# Reading a minibinder interface, change by change

The target is an FZ domain-containing protein from Paramecium.

Target sequence: MFLLFIITNFSFGCQINGYESGLCKQRFLISEDIEFCNTELNDYICVPQIRNLWPEHTIQNRDKEIRLDFVSYVRDRLVQEINGEIDIVLIKDDTCYKAYKQFLCQWNFPPCDSTTNITTPICQSYCTQYYENCGLNLTPCLQYFQKLKPGLDQNC

Starting binder sequence: QKRERVTKLDALEFFDELLEAMKDDDDDDDDFSGSDVDEAIDLIHSVANGGDAEEFNKVYNKIFGR

Structure prediction before any mutation:
Amino acid sequence: MFLLFIITNFSFGCQINGYESGLCKQRFLISEDIEFCNTELNDYICVPQIRNLWPEHTIQNRDKEIRLDFVSYVRDRLVQEINGEIDIVLIKDDTCYKAYKQFLCQWNFPPCDSTTNITTPICQSYCTQYYENCGLNLTPCLQYFQKLKPGLDQNC
Amino acid sequence: QKRERVTKLDALEFFDELLEAMKDDDDDDDDFSGSDVDEAIDLIHSVANGGDAEEFNKVYNKIFGR
């Protein structure tokens, strides 16, 4: 009896960013809480640790943080273009910031296996498309996926 | 007749105001939606293509009500 209580308190969630504990949820059931990212995400996603009685506030707050990070990124690229710090006119090429939105949403609400509650790797193409479309050096992206264990599905 | 043109600096000022409004959110029903963000990105497209002041002001007023 006491051991069963201890075992249930040791439950791990899925992982977000490799360290934050979360819970694997069916996206369809929580779509109202992820208004910004919903169209970019898999059917099952790892959402941040749900606390107490208000789990929707935690998920909503993460989605709002992602939205803020996205707008801040777009603004920073505009500054870089105005200042002549980048040669690529990223503002005219919506494939860059569309790829960034997909990558940012996928990274922060990663796919997961609903039966094991284990995060699965995001599609490699989300990383490579973001880096390529935004004119970034692909090396960090390729190195990350090279270190993943064989046998994981990396196709989308 | 001479048309007013929106510059990249005007777009930058708009995004600074948008970021301040988003940071100042206290669970208000006036939260900026995903469609408002998409419209703001379309505004950047308009500026990059030689920005029409009429279109810029329409998006600005829809988002900020001014």

All structures and binding changes here are computed predictions, and none has been observed in an experiment.

## The two helices and their connecting loop

Q: In the binder, Phe15 of helix 1 rests on target Val71, Val74 and Arg75, loop residue Phe32 makes a backbone hydrogen bond to target Arg67, and Ala48 of helix 2 meets target Ile91 and Lys92. Do F15L, F32N and A48S together help, hurt or leave binding alone?

A: The prediction is neutral, so the starting design remains the incumbent, the best so far. Leu15 keeps Val74 and Arg75, Asn32 loses steady contact, and Ser48 only grazes target Val89. These losses appear tolerable here.

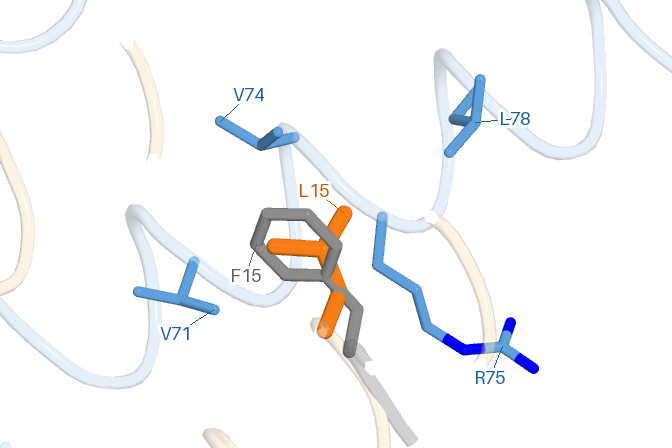
F15L beside target Val71, Val74, Arg75 and Leu78, with old side chains gray, new ones orange and target residues blue. Only one of the repeated predictions is pictured each time, with dashes for its possible hydrogen bonds; the text counts only contacts that most of the models share.

Q: Ile41 in binder helix 2 sits against target Phe70, Val74 and Tyr97. What verdict would you give I41V?

A: Favourable; predicted binding rises, and the change is kept. Val41 holds the same partners, while binder Gly34 gains a backbone hydrogen bond to target Glu35 and binder Val37 leaves target Arg67. The smaller side chain may let the helix settle better against this aromatic patch.

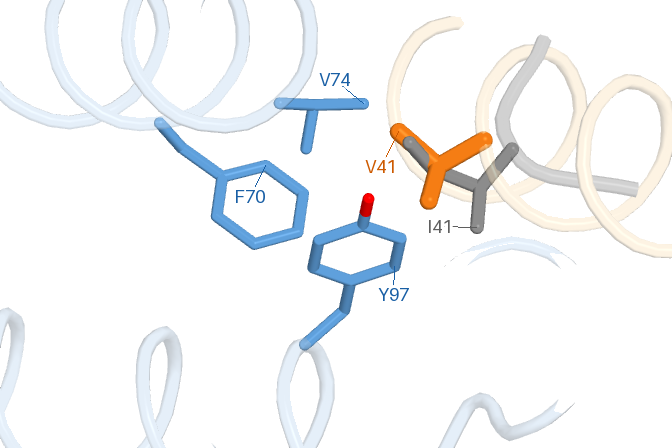
I41V with target Phe70, Val74 and Tyr97.

Q: Lys23 in binder helix 1 brushes target Leu68. Does K23M raise, lower or preserve binding?

A: It preserves predicted binding, and the incumbent stays. Met23 lies against Leu68, but a hydrophobic contact here seems to add little.

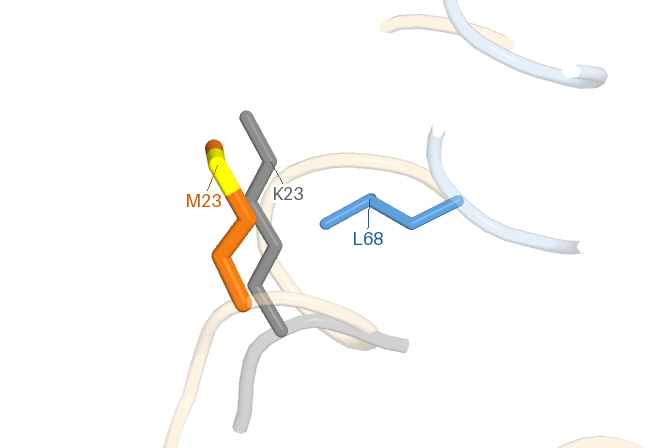
K23M with target Leu68.

Q: Ala21 in binder helix 1 has no lasting target contact. How would you rate A21R?

A: It helps in the model and is carried forward. Arg21 makes no steady contact either. Binder Val37 regains target Arg67, and binder His45 loses contacts with target Lys92 and Asp93. These shifts do not explain the gain.

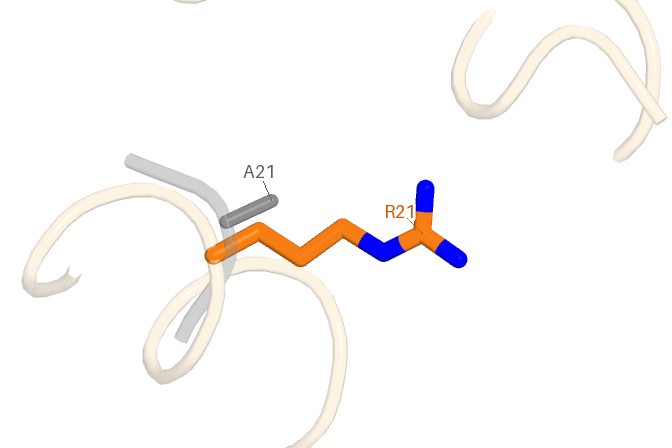
A21R, with no target residue near enough to draw.

Q: Ser33 in the binder loop skims target Glu35 and Arg67. What is your verdict on S33L?

A: Unfavourable; predicted binding falls, so the change is dropped. Leu33 comes no closer, and the salt bridge from binder Asp31 to target Lys64 disappears. A bulky hydrophobic group may disturb the loop without finding a surface to cover.

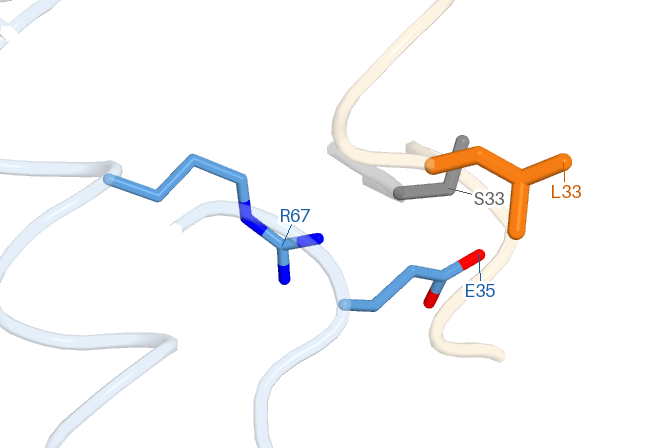
S33L with target Glu35 and Arg67.

## Along helix 1

Q: Binder Leu9 touches target Ile82, and binder Phe15 lies on target Val74 and Arg75. Do L9V and F15N raise, lower or preserve binding?

A: They lower predicted binding sharply and are discarded. The model finds no reliable placement for the binder. Since leucine was tolerated at 15, polar asparagine on a hydrophobic surface is a plausible cause, though L9V may contribute.

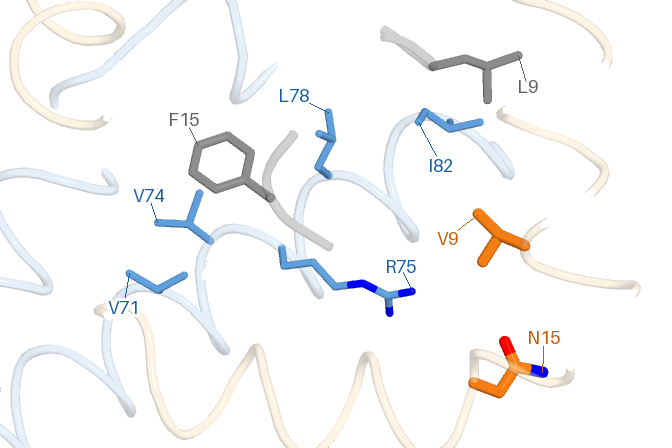
F15N and L9V laid onto the earlier design's pose, with target Val71, Val74, Arg75, Leu78 and Ile82.

Q: Binder Lys8 pairs with target Glu81 and touches Ile82 and Ile91. Binder Ala11 grazes target Leu78, and Asp31 in the loop pairs with target Lys64. How would you rate K8L, A11L and D31V?

A: Neutral by prediction; the incumbent stands. Leu8 touches Ile82, Leu11 still only grazes Leu78, and Val31 leans on Lys64. Both salt bridges go, so either they matter little or new contacts compensate, including binder Ile44 with target Leu78 and binder Asn49 with target Lys92.

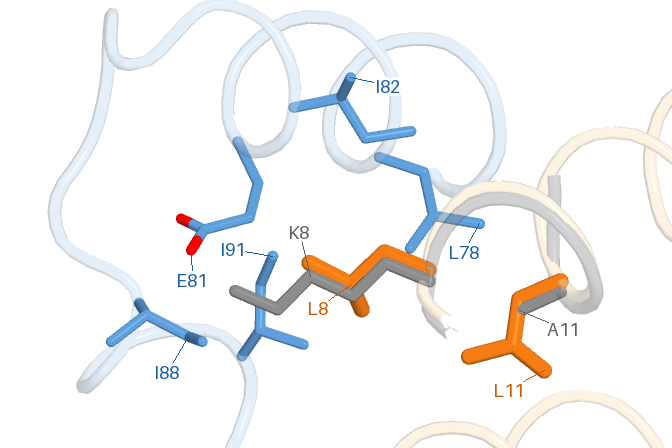
K8L and A11L with target Leu78, Glu81, Ile82, Ile88 and Ile91.

## Helix 2 and the target's loops

Q: Binder Phe32 bonds through its backbone to target Arg67. In helix 2, Ile44 hardly reaches target Val74, and His45 skims target Ile91 and Lys92. What verdict would you give F32I, I44L and H45I?

A: Favourable; computed binding goes up, and all three are kept. Ile32 retains the backbone bond. Leu44 reaches target Leu78, Ile91 and Tyr97, while Ile45 covers target residues Ile91 through Asp94 and Tyr97. Fuller hydrophobic packing probably helps, but no single change can take the credit.

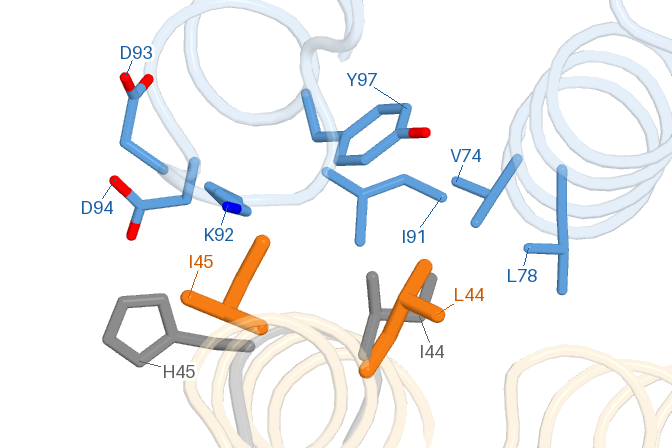
H45I and I44L with target Val74, Leu78, Ile91, Lys92, Asp93, Asp94 and Tyr97.

Q: Glu17 in binder helix 1 has no steady target partner, and Gly34 in helix 2 makes a backbone hydrogen bond to target Glu35. Do E17K and G34A raise, lower or preserve binding?

A: They raise predicted binding, giving a new incumbent. Lys17 stays unengaged, Ala34 nestles against target Glu35 and Phe36, and binder Ile45 leaves target Tyr97. Alanine may add packing and steady the helix, although the charge reversal could also matter.

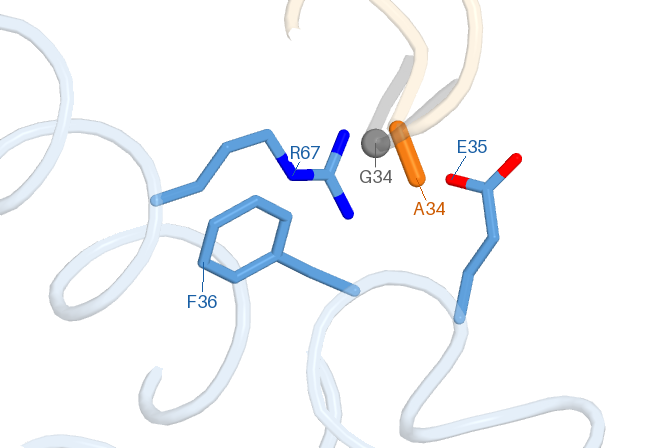
G34A with target Glu35, Phe36 and Arg67.

Q: Binder Ser33 skims target Glu35 and Arg67, Leu44 contacts target Leu78 and Tyr97, and Ile45 lies along target Lys92, Asp93 and Asp94. Rate S33E, L44F and I45N together.

A: They hurt badly in the model and are set aside. Glu33 and Phe44 have no steady partners, and Asn45 touches target Asp94 and Tyr97. Binder Ala48 and Asn49 also lose contacts, suggesting that this end of helix 2 fits less closely.

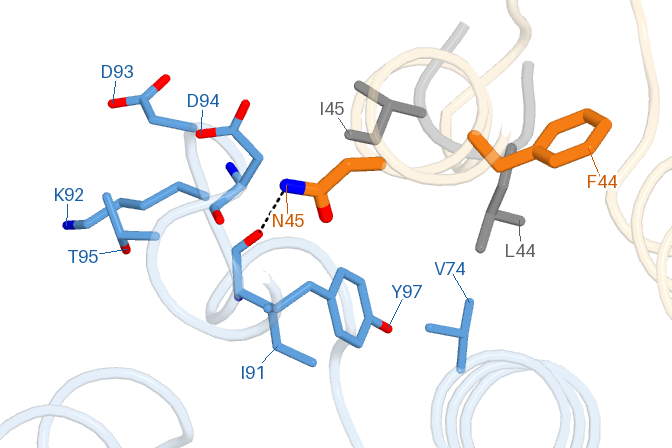
I45N and L44F with target Val74, Ile91, Lys92, Asp93, Asp94, Thr95 and Tyr97.

Q: Binder Ser33 and Ile45 start from those same contacts, with Ala34 against target Glu35 and Phe36. What is your verdict on S33V, A34V and I45Y?

A: Strongly unfavourable; predicted binding drops steeply, and the incumbent holds. Val33 loses contact, Val34 keeps both partners, and Tyr45 retains only target Asp93. Binder Ala48 and Asn49 again lose contacts. Tyrosine may be too bulky here, but its effect is not isolated.

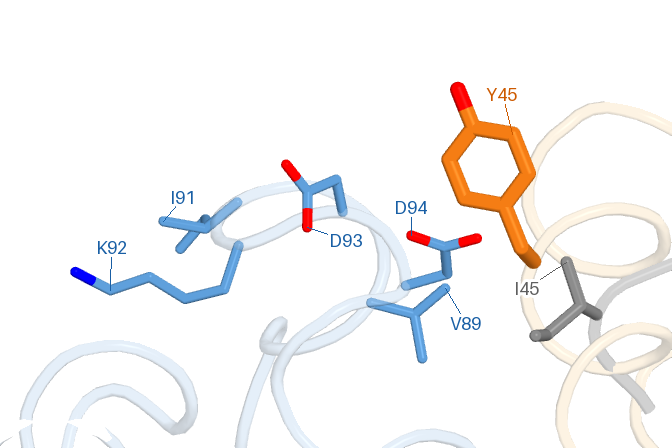
I45Y with target Val89, Ile91, Lys92, Asp93 and Asp94.

## Helix 1 against the target's helical surface

Q: Binder Lys23 now rests on target Leu68. Does K23R raise, lower or preserve binding?

A: It preserves modelled binding and is not adopted. Arg23 makes the same contact. Lysine, methionine and arginine all offer a long nonpolar stem, which may be enough.

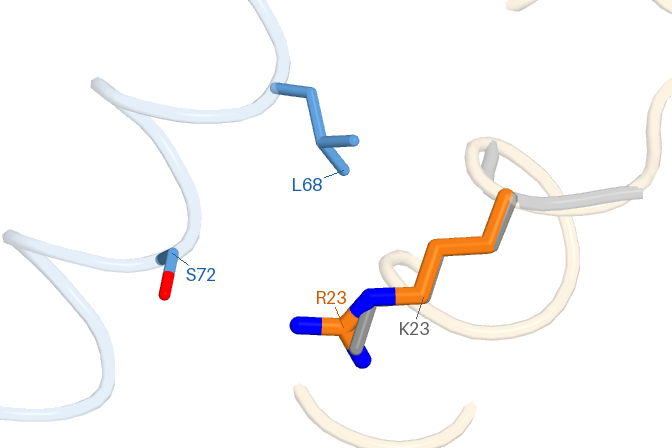
K23R with target Leu68 and Ser72.

Q: Binder Lys8 touches target Leu78 and Ile82 and pairs with Glu81, while binder Leu18 meets target Val71. How would you rate K8F and L18M?

A: Neutral in the prediction, leaving the incumbent in place. Met18 keeps Val71. Phe8 gives up the salt bridge but adds target Ile88 and Ile91, perhaps an even trade.

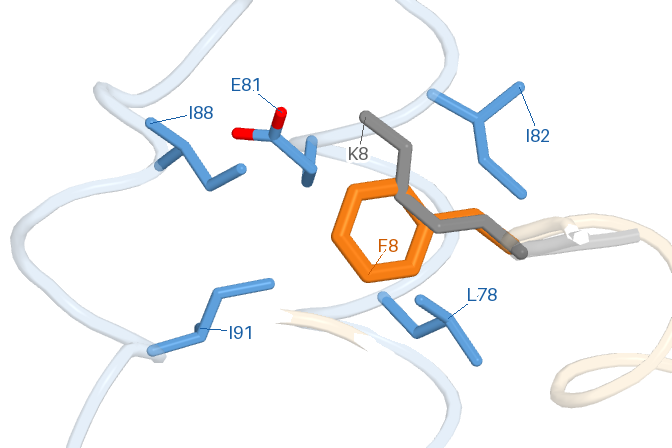
K8F with target Leu78, Glu81, Ile82, Ile88 and Ile91.

Q: Binder Leu19 sits on target Val71, Ser72 and Arg75. What verdict would you give L19Y?

A: Unfavourable; expected binding declines, and leucine stays. Tyr19 adds target Leu68, but binder Phe15 loses Val71 and Arg75, and binder Lys23 loses Leu68. The ring seems to gain contact at its neighbours' expense.

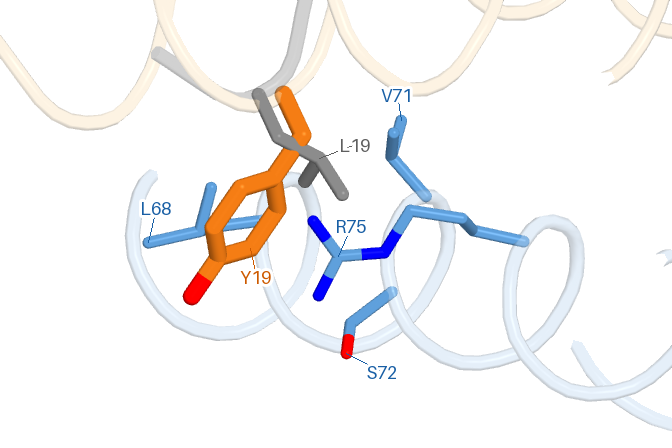
L19Y with target Leu68, Val71, Ser72 and Arg75.

Q: Binder Leu19 has those same partners, and Ala34 in helix 2 meets target Glu35 and Phe36. Do L19A and A34D raise, lower or preserve binding?

A: They greatly lower predicted binding and are rejected. Ala19 scarcely reaches target Leu68 and Val71. Asp34 gains a salt bridge to target Arg67 and a hydrogen bond to the Phe36 backbone, but sits near the negative Glu35. Lost packing, repulsion or both could outweigh the new bonds.

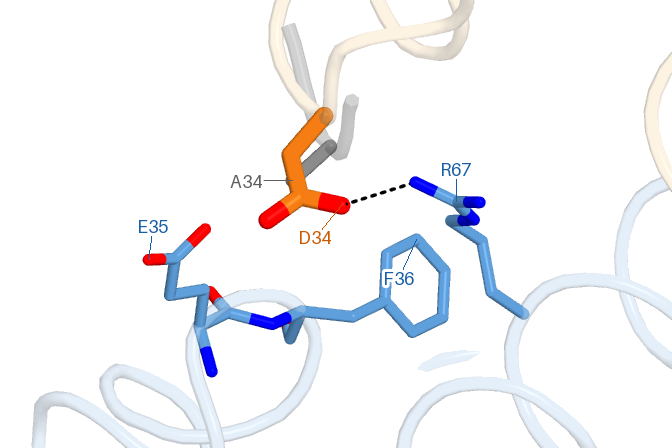
A34D with target Glu35, Phe36 and Arg67.

## The binding face of helix 2

Q: Binder Leu44 contacts target Leu78 and Tyr97. Does L44M help, hurt or make no difference?

A: It hurts computed binding and is not kept. Met44 finds no steady partner, and binder Val41 loses Tyr97. Isoleucine, phenylalanine and methionine all engage poorly here, suggesting that leucine's shape matters beyond its hydrophobicity.

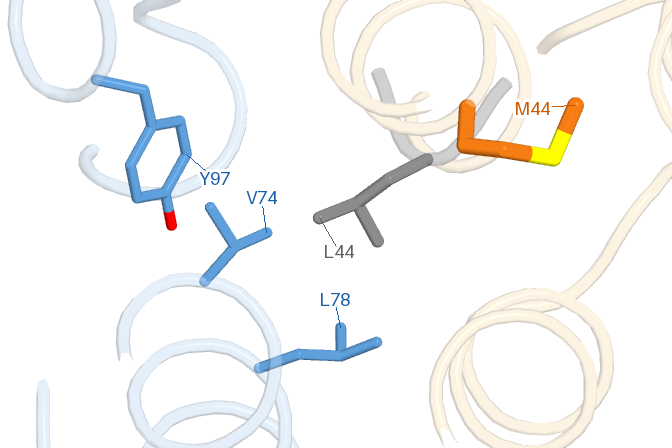
L44M with target Val74, Leu78 and Tyr97.

Q: Binder Asp31 grazes target Lys64, Ala48 meets target Ile91 and Lys92, and Asn49 hydrogen-bonds to the Lys92 backbone. What is your verdict on D31E, A48P and N49E?

A: Unfavourable; predicted binding weakens, and the incumbent remains. Glu31 forms a salt bridge with Lys64, but Pro48 only brushes Lys92 and Glu49 loses contact. Proline may distort the helix, and the lost hydrogen bond may add to the cost.

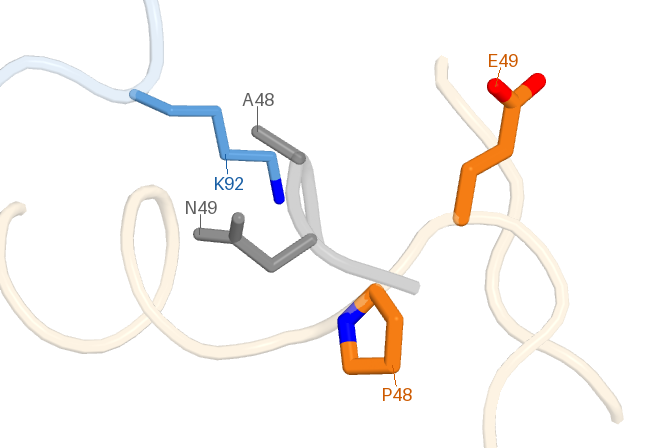
A48P and N49E beside target Lys92, with the old binder laid onto the new pose.

Q: Binder Ala11 grazes target Leu78, Ile32 bonds through its backbone to target Arg67, and Ala48 meets target Ile91 and Lys92. Do A11R, I32K and A48S raise, lower or preserve binding?

A: They lower modelled binding steeply, so none is retained. Arg11 reaches Leu78, but Lys32 and Ser48 lose contact, and binder Ala34 leaves target Glu35 and Phe36. The binder may have shifted. A48S appeared earlier in a neutral variant, so the cause is uncertain.

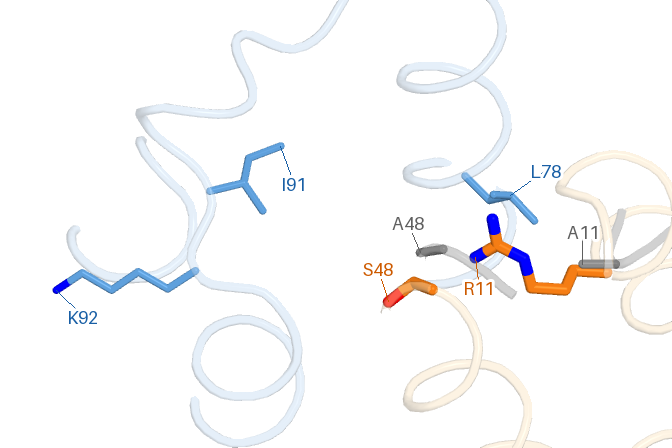
A48S and A11R with target Leu78, Ile91 and Lys92.

Q: Binder Val37 sits among target Phe36, Arg67, Phe70 and Val71. How would you rate V37T?

A: It hurts predicted binding severely and is discarded. Thr37 loses Val71 while keeping the other partners. Threonine is about valine's size, so the likely penalty is placing a hydroxyl in a largely hydrophobic pocket.

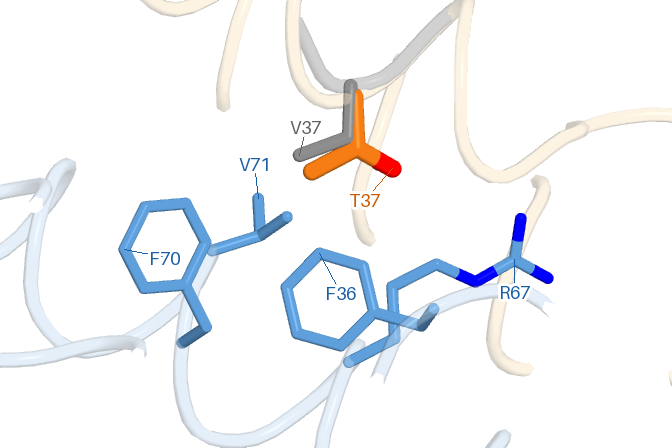
V37T with target Phe36, Arg67, Phe70 and Val71.

## What this target wants

The best design carries E17K, A21R, F32I, G34A, I41V, I44L and H45I. It is predicted to bind far better than the start, with a confidently modelled interface.

Final binder sequence: QKRERVTKLDALEFFDKLLERMKDDDDDDDDISASDVDEAVDLLISVANGGDAEEFNKVYNKIFGR

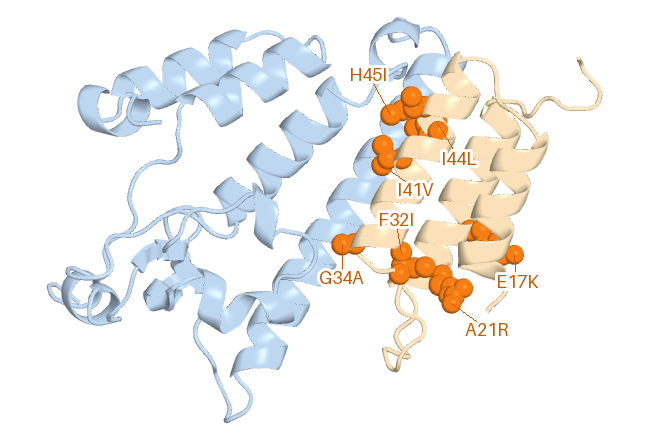
The final complex, with the target pale blue, the binder pale orange and side chains that differ from the start as orange spheres.

The predictions favor closely fitted hydrophobic side chains on both binder helices. In helix 1, Leu12, Phe15, Leu18, Leu19 and Met22 cover the target helix from Arg67 to Val79, and Asp16 pairs with target Arg75. Position 19 prefers leucine to tyrosine, while positions 8 and 23 accept several side chains.

In helix 2, the clearest preferences are valine at 37 and 41, both against target Phe70, and leucine at 44, against target Leu78 and Tyr97. Variants with several changes also support alanine at 34 and isoleucine at 45. Binder Ala48 and Asn49 complete the contact with target Ile91 and Lys92.

The predictions argue against a hydroxyl at binder position 37 and replacing the loop's Ser33 with leucine. Less certainly, they discourage asparagine at 15, an acid facing target Glu35, aromatic rings at 44 or 45, and proline at 48. No variant that added a salt bridge improved predicted binding, so fit appears to matter more than extra charge pairs.